The target is a LytTR family DNA-binding domain-containing protein from Clostridium.

Target sequence: MINCKVIDDNIVKIIEKLRVDENIITGVKNSKVHIIKPENVLYFESVDKRTFIYNKEEVYESNLRLYEIEDKFSAYHFFRASKSTIINISKISVINTVIGGRV

Starting minibinder sequence: PSRFVRTIIEAGAEFARENGYDLTVSLLGPEGDAVFLVFTKDGKELVAVFARPVYENMSSETIRRLALRKIDKLL

This is the structural model for those sequences.
Amino acid sequence: MINCKVIDDNIVKIIEKLRVDENIITGVKNSKVHIIKPENVLYFESVDKRTFIYNKEEVYESNLRLYEIEDKFSAYHFFRASKSTIINISKISVINTVIGGRV
Amino acid sequence: PSRFVRTIIEAGAEFARENGYDLTVSLLGPEGDAVFLVFTKDGKELVAVFARPVYENMSSETIRRLALRKIDKLL
């Protein structure tokens, strides 16, 4: 058997780097995989069982469910605001209340 | 605030008034790159978020209509 360690080792190293590096999120846009820094994400949204990543400029699709995002990126200030939404609390810049009934 | 932010807030305020919710508005990002709306009423909570790039190049009328449609689906 010919040893293919070089190819297999390179693939394994890439996979291990992606799995161990909690400082990246992958997302798809226009059929291309993008590397996204979690601190740059504004929010995640689940729509019809598809998960989307929103940053300042772009929208990407994730292959992770919202609960997997919570698990994998627990070191970040991601808050599960609803069944369909995770927001990045570190990105909140202004909070105002607009009353829907009383002054 | 930008036209995008103002339009989203106005749509949310309209929904809140018509349906008896209190509305809390949070902006995400330094330029209001997303608008985070929380509607509360009698222990119920509805959440909607709107990202600026999704609505780029749309009229205020179109943004308002799409925003209200998204919020209405939460009911």
């Amino acid at each position: 058997m010919i040893n293919c360690k070089v190819i297999d080792d390179n693939i394994v190293k890439i996979i291990e780097k992606l799995r161990v590096d909690e400082n990246i999120i992958t997302g798809v846009k226009n059929s291309k995989v993008h590397i996204i820094k979690p601190e740059n994400v504004l929010y995640f949204e689940s729509v019809d069982k598809r998960t989307f990543i929103y940053n300042k400029e772009e929208v990407y699709e994730s292959n992770l469910r919202l609960y997997e995002i919570e698990d994998k990126f627990s070191a970040y200030h991601f808050f599960r605001a609803s069944k369909s939404t995770i927001i990045n609390i570190s990105k909140i810049s202004v909070i105002n209340t607009v009353i829907g009934g009383r002054v | 605030p930008s036209r995008f932010v103002r339009t989203i807030i106005e749509a949310g305020a309209e929904f809140a008034r018509e349906n008896g919710y209190d509305l809390t508005v949070s902006l995400l990002g330094p330029e209001g790159d997303a608008v985070f709306l929380v509607f509360t009423k009698d222990g119920k909570e509805l959440v909607a978020v709107f990202a600026r790039p999704v609505y780029e190049n749309m009229s205020s009328e179109t943004i308002r209509r799409l925003a209200l449609r998204k919020i209405d689906k939460l009911l």

Nothing here has been measured in a lab: every structure and every outcome is a computer prediction.

How does mutating Leu27 to Met, in the binder's first strand, compare with the starting design?

Result: The variant ranks worse. Leu27 lies against the target's Val94 and forms backbone hydrogen bonds with Ser93 and Val94. With Met, the binder cannot be placed reliably on the target. A branched side chain may steady this strand pairing better than a flexible, unbranched one.

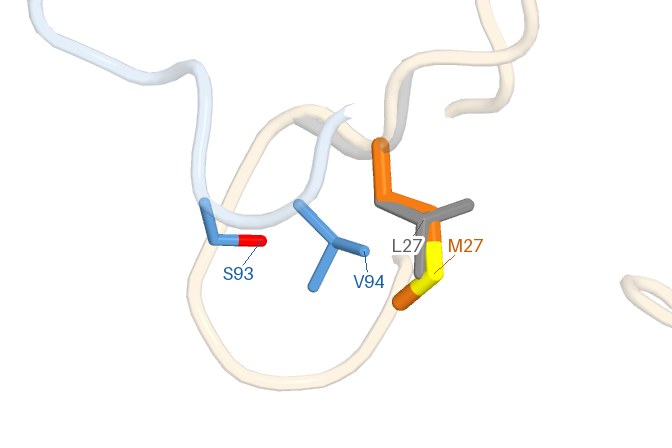
Leu27 to Met near the target's Ser93 and Val94, with the old side chain gray, the new one orange and target residues blue. Only one of the repeated predictions is pictured each time, with dashes for its possible hydrogen bonds; a bond that most other predictions lack is treated as absent in the text.

What happens when the binder's third strand takes the mutation Phe50 to Leu?

Result: It ranks far better and becomes the best design so far. Both side chains only graze the target's Tyr43, so the contacts do not explain the gain. Perhaps the smaller Leu fits better within the binder, whose neighbouring Val49 and Ala51 both rest on Tyr43.

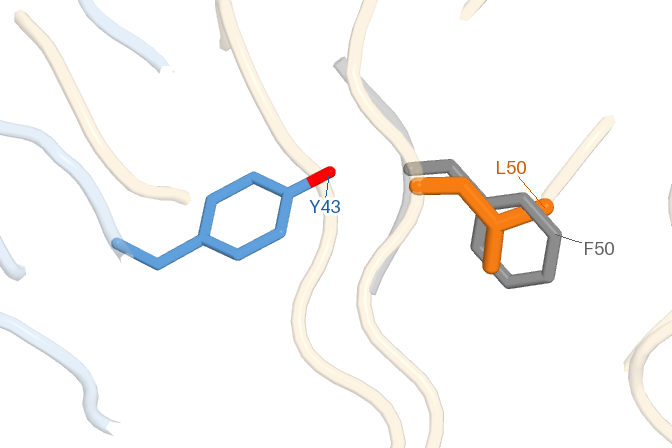
Phe50 to Leu, shown with the target's Tyr43.

With Leu50 in place, what does Thr24 to Ile do in the first strand?

Result: This variant ranks better, and Ile24 is carried forward. Like Thr, it only brushes the target's Ile95, Asn96 and Thr97, but elsewhere the binder's Ala13 now meets the target's Gly101. Ile keeps Thr's strand-friendly branching and drops the hydroxyl, so a more hydrophobic side chain may help the strand settle.

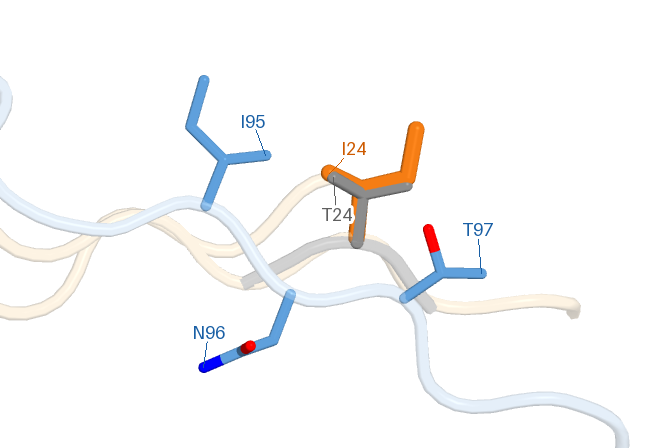
Thr24 to Ile beside the target's Ile95, Asn96 and Thr97.

Two positions along the same strand, how does Ser26 to Ala fare?

Result: It ranks worse than the best design so far. Either residue makes only marginal contact with the target's Ile92, Val94 and Ile95. No lost contact accounts for the drop, though Ala's preference for helices over strands could contribute.

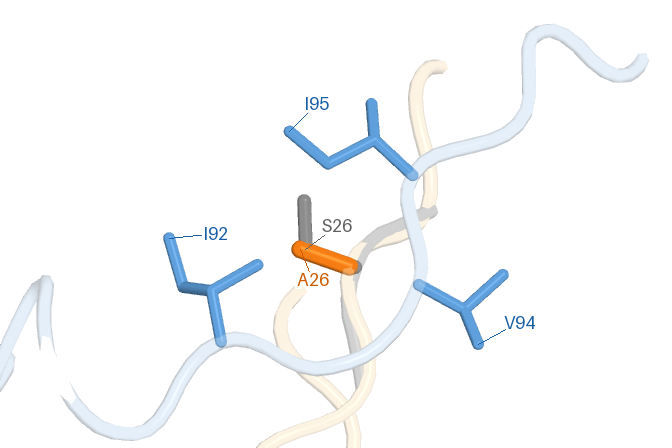
Ser26 to Ala with the target's Ile92, Val94 and Ile95.

What is the effect of Pro53 to Phe, in the loop after the binder's third strand?

Result: The mutation leaves the design ranking worse. Pro touches only the target's Glu57, whereas Phe spreads across Tyr54, Lys56, Glu57, Glu58 and Val59. However, the binder's Ala51 loses its packing against the target's Tyr54, and Ala13 parts from Gly101. A large nonpolar ring may be a poor match for this highly charged loop, despite its wider reach.

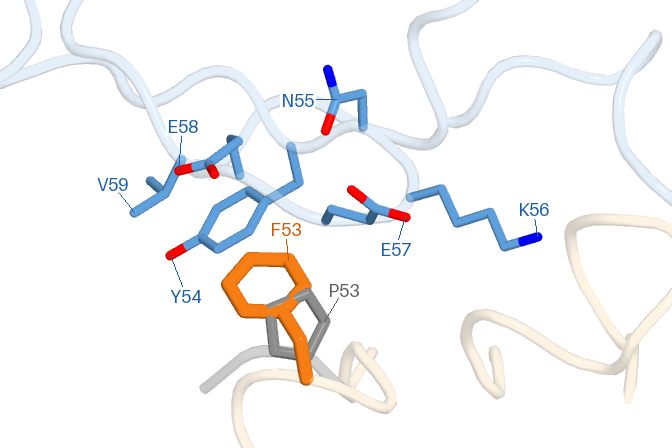
Pro53 to Phe against the target's stretch from Tyr54 to Val59.

Now that the binder carries Ile24, what comes of reverting Leu50 to Phe?

Result: The reversion ranks worse, so Leu50 stays. Contact with the target's Tyr43 remains minimal, and the binder's Ala13 comes away from Gly101. The preference for Leu holds with either Thr or Ile at position 24.

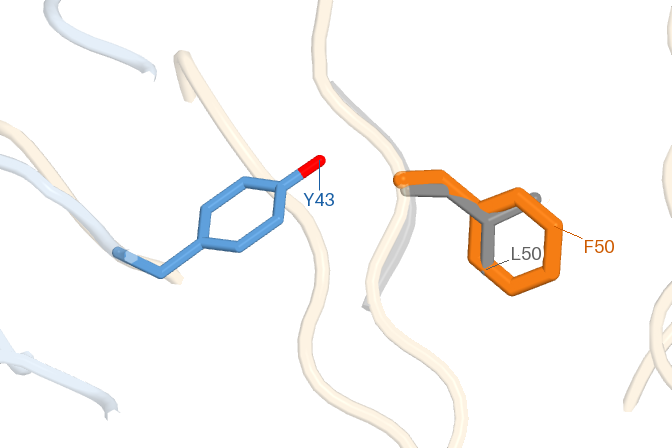
Leu50 to Phe near the target's Tyr43.

How does the design respond to Val54 to Phe, in the loop following the third strand?

Result: It ranks far worse. The binder's Val54 lightly touches the target's Tyr54 and Val59, while Phe finds no consistent partner. The hydrogen bond from the binder's Ala51 backbone to the target's Tyr43 also disappears, suggesting that the bulky ring disturbs the end of the strand.

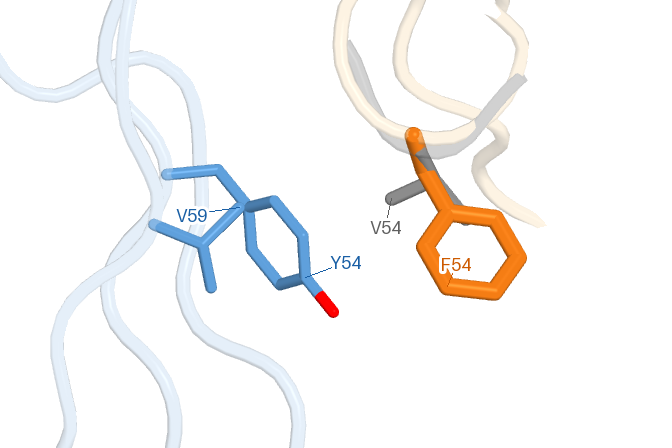
The binder's Val54 to Phe, with the target's Tyr54 and Val59.

Back in the first strand, where does Ile24 to Met leave the design?

Result: It ranks about the same, and Ile24 is retained. Met skims the target's Ile95, Asn96 and Thr97 just as Ile does. Since Met is unbranched near the backbone, hydrophobic character seems a likelier reason than branching for the advantage over Thr.

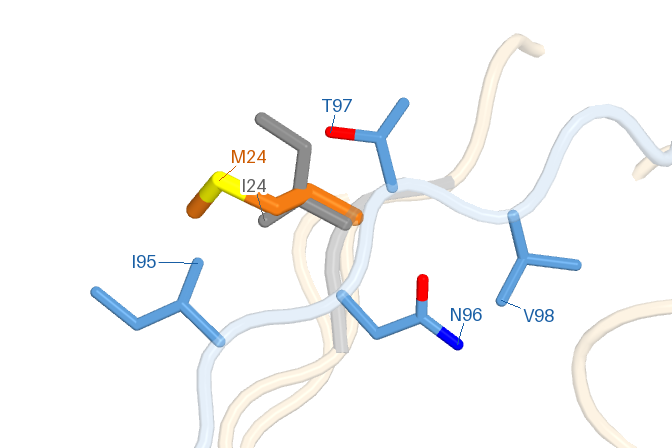
Ile24 to Met alongside the target's Ile95, Asn96, Thr97 and Val98.

What follows from Glu14 to Ile, in the binder's first helix?

Result: This one ranks far worse. Neither residue keeps up any contact with the target, but the adjacent Ala13 loses its hold on the target's Gly101. The cause is probably indirect: replacing a charged, helix-friendly residue with a branched hydrophobic one may unsettle the helix.

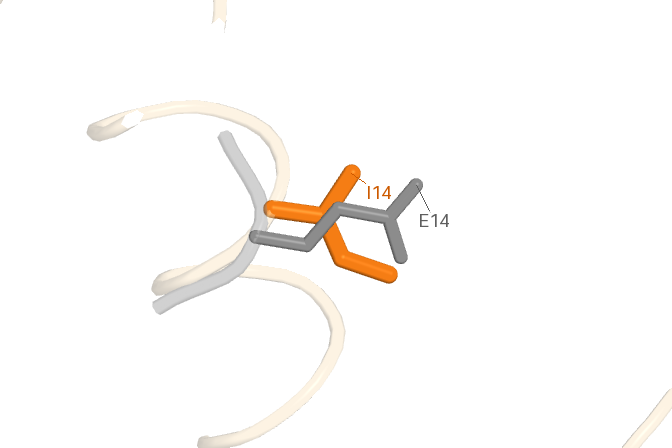
Glu14 to Ile, with no target residue near enough to draw.

Just past the binder's first strand, what does Gly29 to Trp bring?

Result: The variant ranks far worse. Gly29 uses its backbone to hydrogen-bond with the target's Lys91 and Ser93, and with Trp the predicted binding arrangement becomes uncertain. Such a close approach may depend on the small size and backbone freedom of Gly.

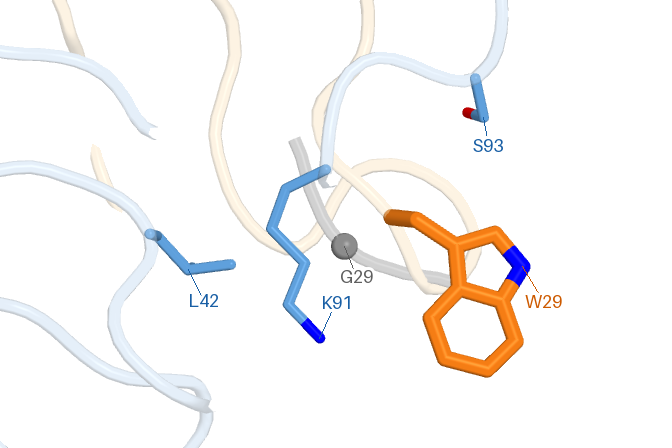
Gly29 to Trp near the target's Leu42, Lys91 and Ser93.

How does Leu50 to Tyr, in the third strand, compare with the best design so far?

Result: It ranks worse. Tyr also has little contact with the target's Tyr43, and new packing between the binder's Arg17 and the target's Gly100 does not make up the difference. Both aromatic residues trail Leu here, which points to a preference for a smaller, aliphatic side chain.

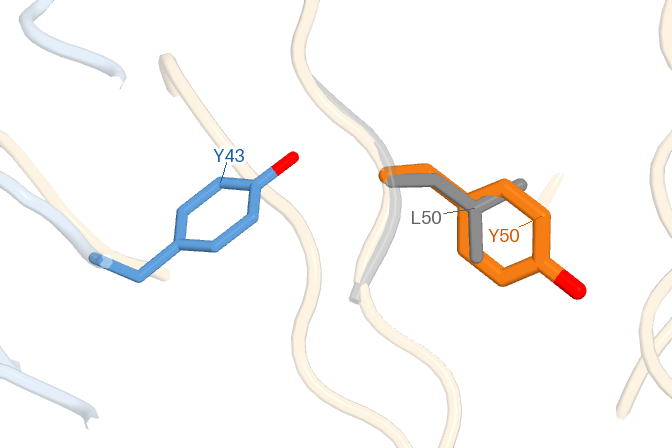
Leu50 to Tyr, shown with the target's Tyr43.

What happens with Leu27 to Ser in the first strand?

Result: The design ranks far worse. Ser preserves the backbone hydrogen bonds to the target's Ser93 and Val94 but gives up the packing on Val94. Backbone pairing alone appears insufficient. Taken with the Met variant, this suggests that both the hydrophobicity and the shape of Leu matter.

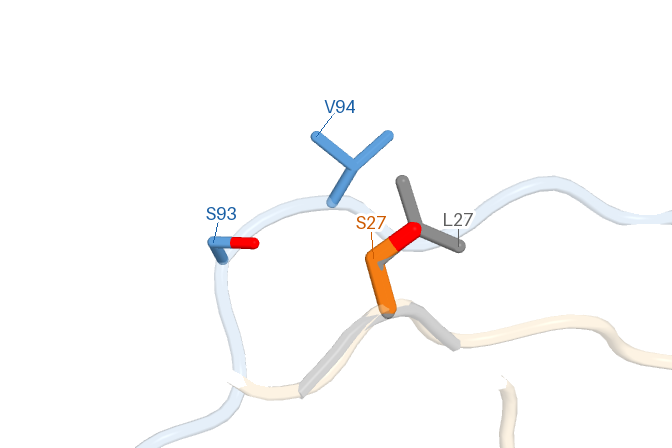
Leu27 to Ser opposite the target's Ser93 and Val94.

At the next position in that strand, how does Leu28 to Gln turn out?

Result: It ranks far worse. Leu28 nestles among the target's Leu42, Tyr43 and Ile92, and the Gln variant yields no dependable placement of the binder. Gln is similar in size, but burying its polar amide in this hydrophobic patch is likely to be costly.

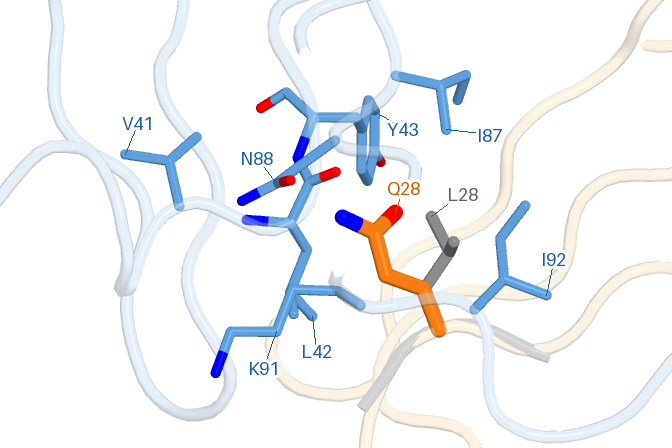
Leu28 to Gln, overlaid on the earlier design's pose, among target residues including Leu42, Tyr43 and Ile92.

Toward the other end of the first strand, what is the effect of Leu23 to Arg?

Result: This mutation ranks far worse. Leu23 both pairs with the backbone of the target's Val98 and leans on that residue. With Arg, it is unclear how the two proteins would meet. A long, charged side chain is presumably a poor partner for nonpolar Val.

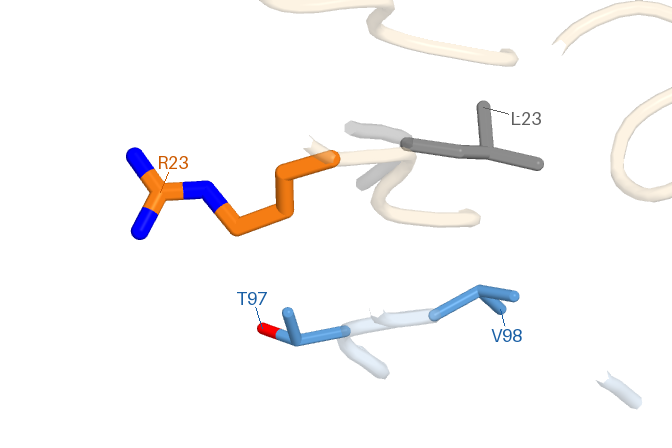
Leu23 to Arg, superimposed on the earlier design's pose, with the target's Thr97 and Val98.

How does the design fare with Val25 to Ala, within the same strand?

Result: It ranks far worse. Val25 forms a backbone hydrogen bond with the target's Asn96. Ala could in principle do the same, yet the modelled complex is no longer trustworthy. Val's branched side chain probably helps hold the strand in shape for pairing.

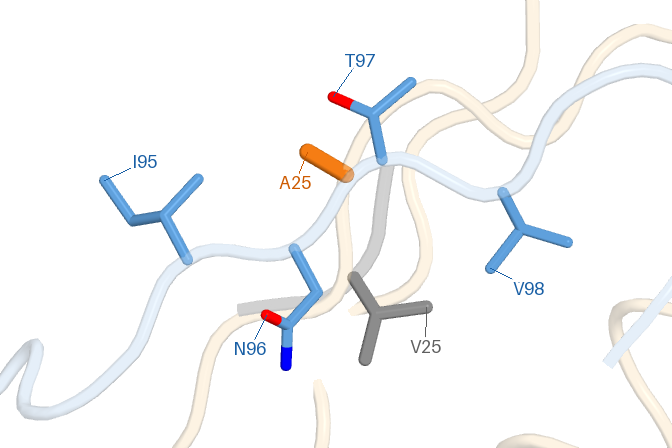
Val25 to Ala, placed on the earlier design's pose, beside the target's Ile95 to Val98.

In the loop after the third strand, what does Pro53 to His do?

Result: It ranks better and becomes the best design so far. Where Pro reaches only the target's Glu57, His covers Lys56, Glu57, Glu58 and Val59. The binder's Glu31 also gains a salt bridge to Lys56, and its Val47 gains contact with the target's Thr85. Unlike Phe, His leaves the binder's Ala51 resting on the target's Tyr54. Its smaller, polar ring plausibly suits the charged loop better.

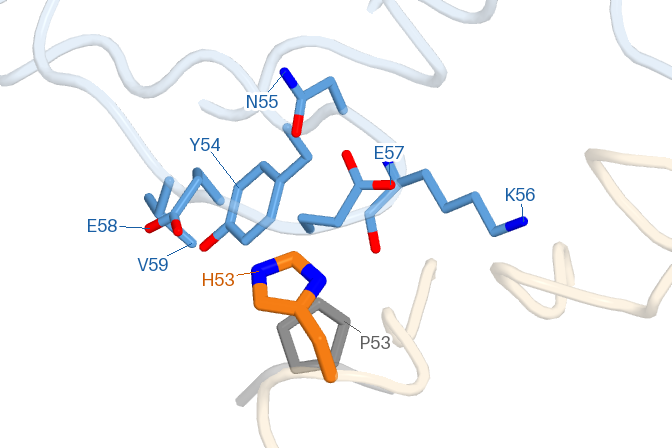
Pro53 to His against the target's stretch from Tyr54 to Val59.

The best design overall combines Phe50 to Leu, Thr24 to Ile and Pro53 to His. It ranks far better than the starting design, and its interface is predicted with confidence.

Final sequence: PSRFVRTIIEAGAEFARENGYDLIVSLLGPEGDAVFLVFTKDGKELVAVLARHVYENMSSETIRRLALRKIDKLL

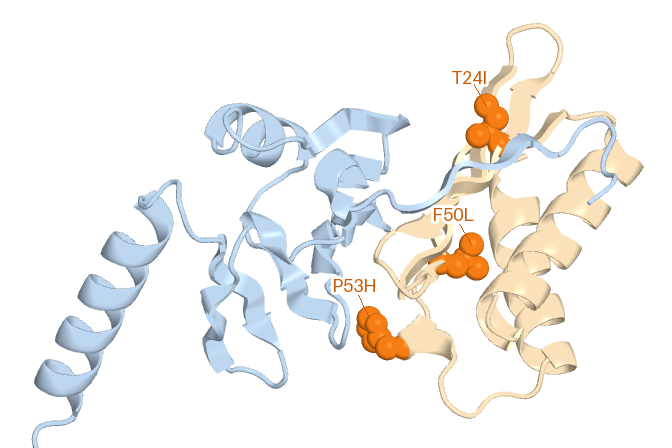
The whole final complex, with the target pale blue, the binder pale orange and the side chains that differ from the start as orange spheres.

What does this target want from a binder? The predictions favor a strand that pairs with the target between Lys91 and Val98, using the backbone of binder positions 23, 25, 27 and 29. They favor Leu23 against the target's Val98, a branched Val25, Leu27 against Val94, Leu28 in the Leu42, Tyr43 and Ile92 patch, and Gly at 29. Position 24 does well with hydrophobic Ile or Met, and position 26 prefers Ser to Ala.

Beside that strand, the binder's Ala34, Val49 and Ala51 cover the target's Tyr43, while Phe36 and Val47 cover the area around Ala81. The binder's Glu31 and Lys70 form salt bridges with the target's Lys56 and Glu45, and its Ile9 and Arg17 reach Val103 and Gly101. These positions were not mutated, so their importance is untested. Among those that were, the predictions favor Leu at 50, compact Val at 54, Glu at 14, and polar His at 53 facing the target's charged loop.

The predictions argue against polar or charged replacements for the binder's leucines at 23, 27 and 28, Met at 27, Ala at 25, Ile at 14, and large hydrophobic rings at 29, 50, 53 and 54. More contact does not always improve the ranking, and residues that hardly reach the target can still change it greatly.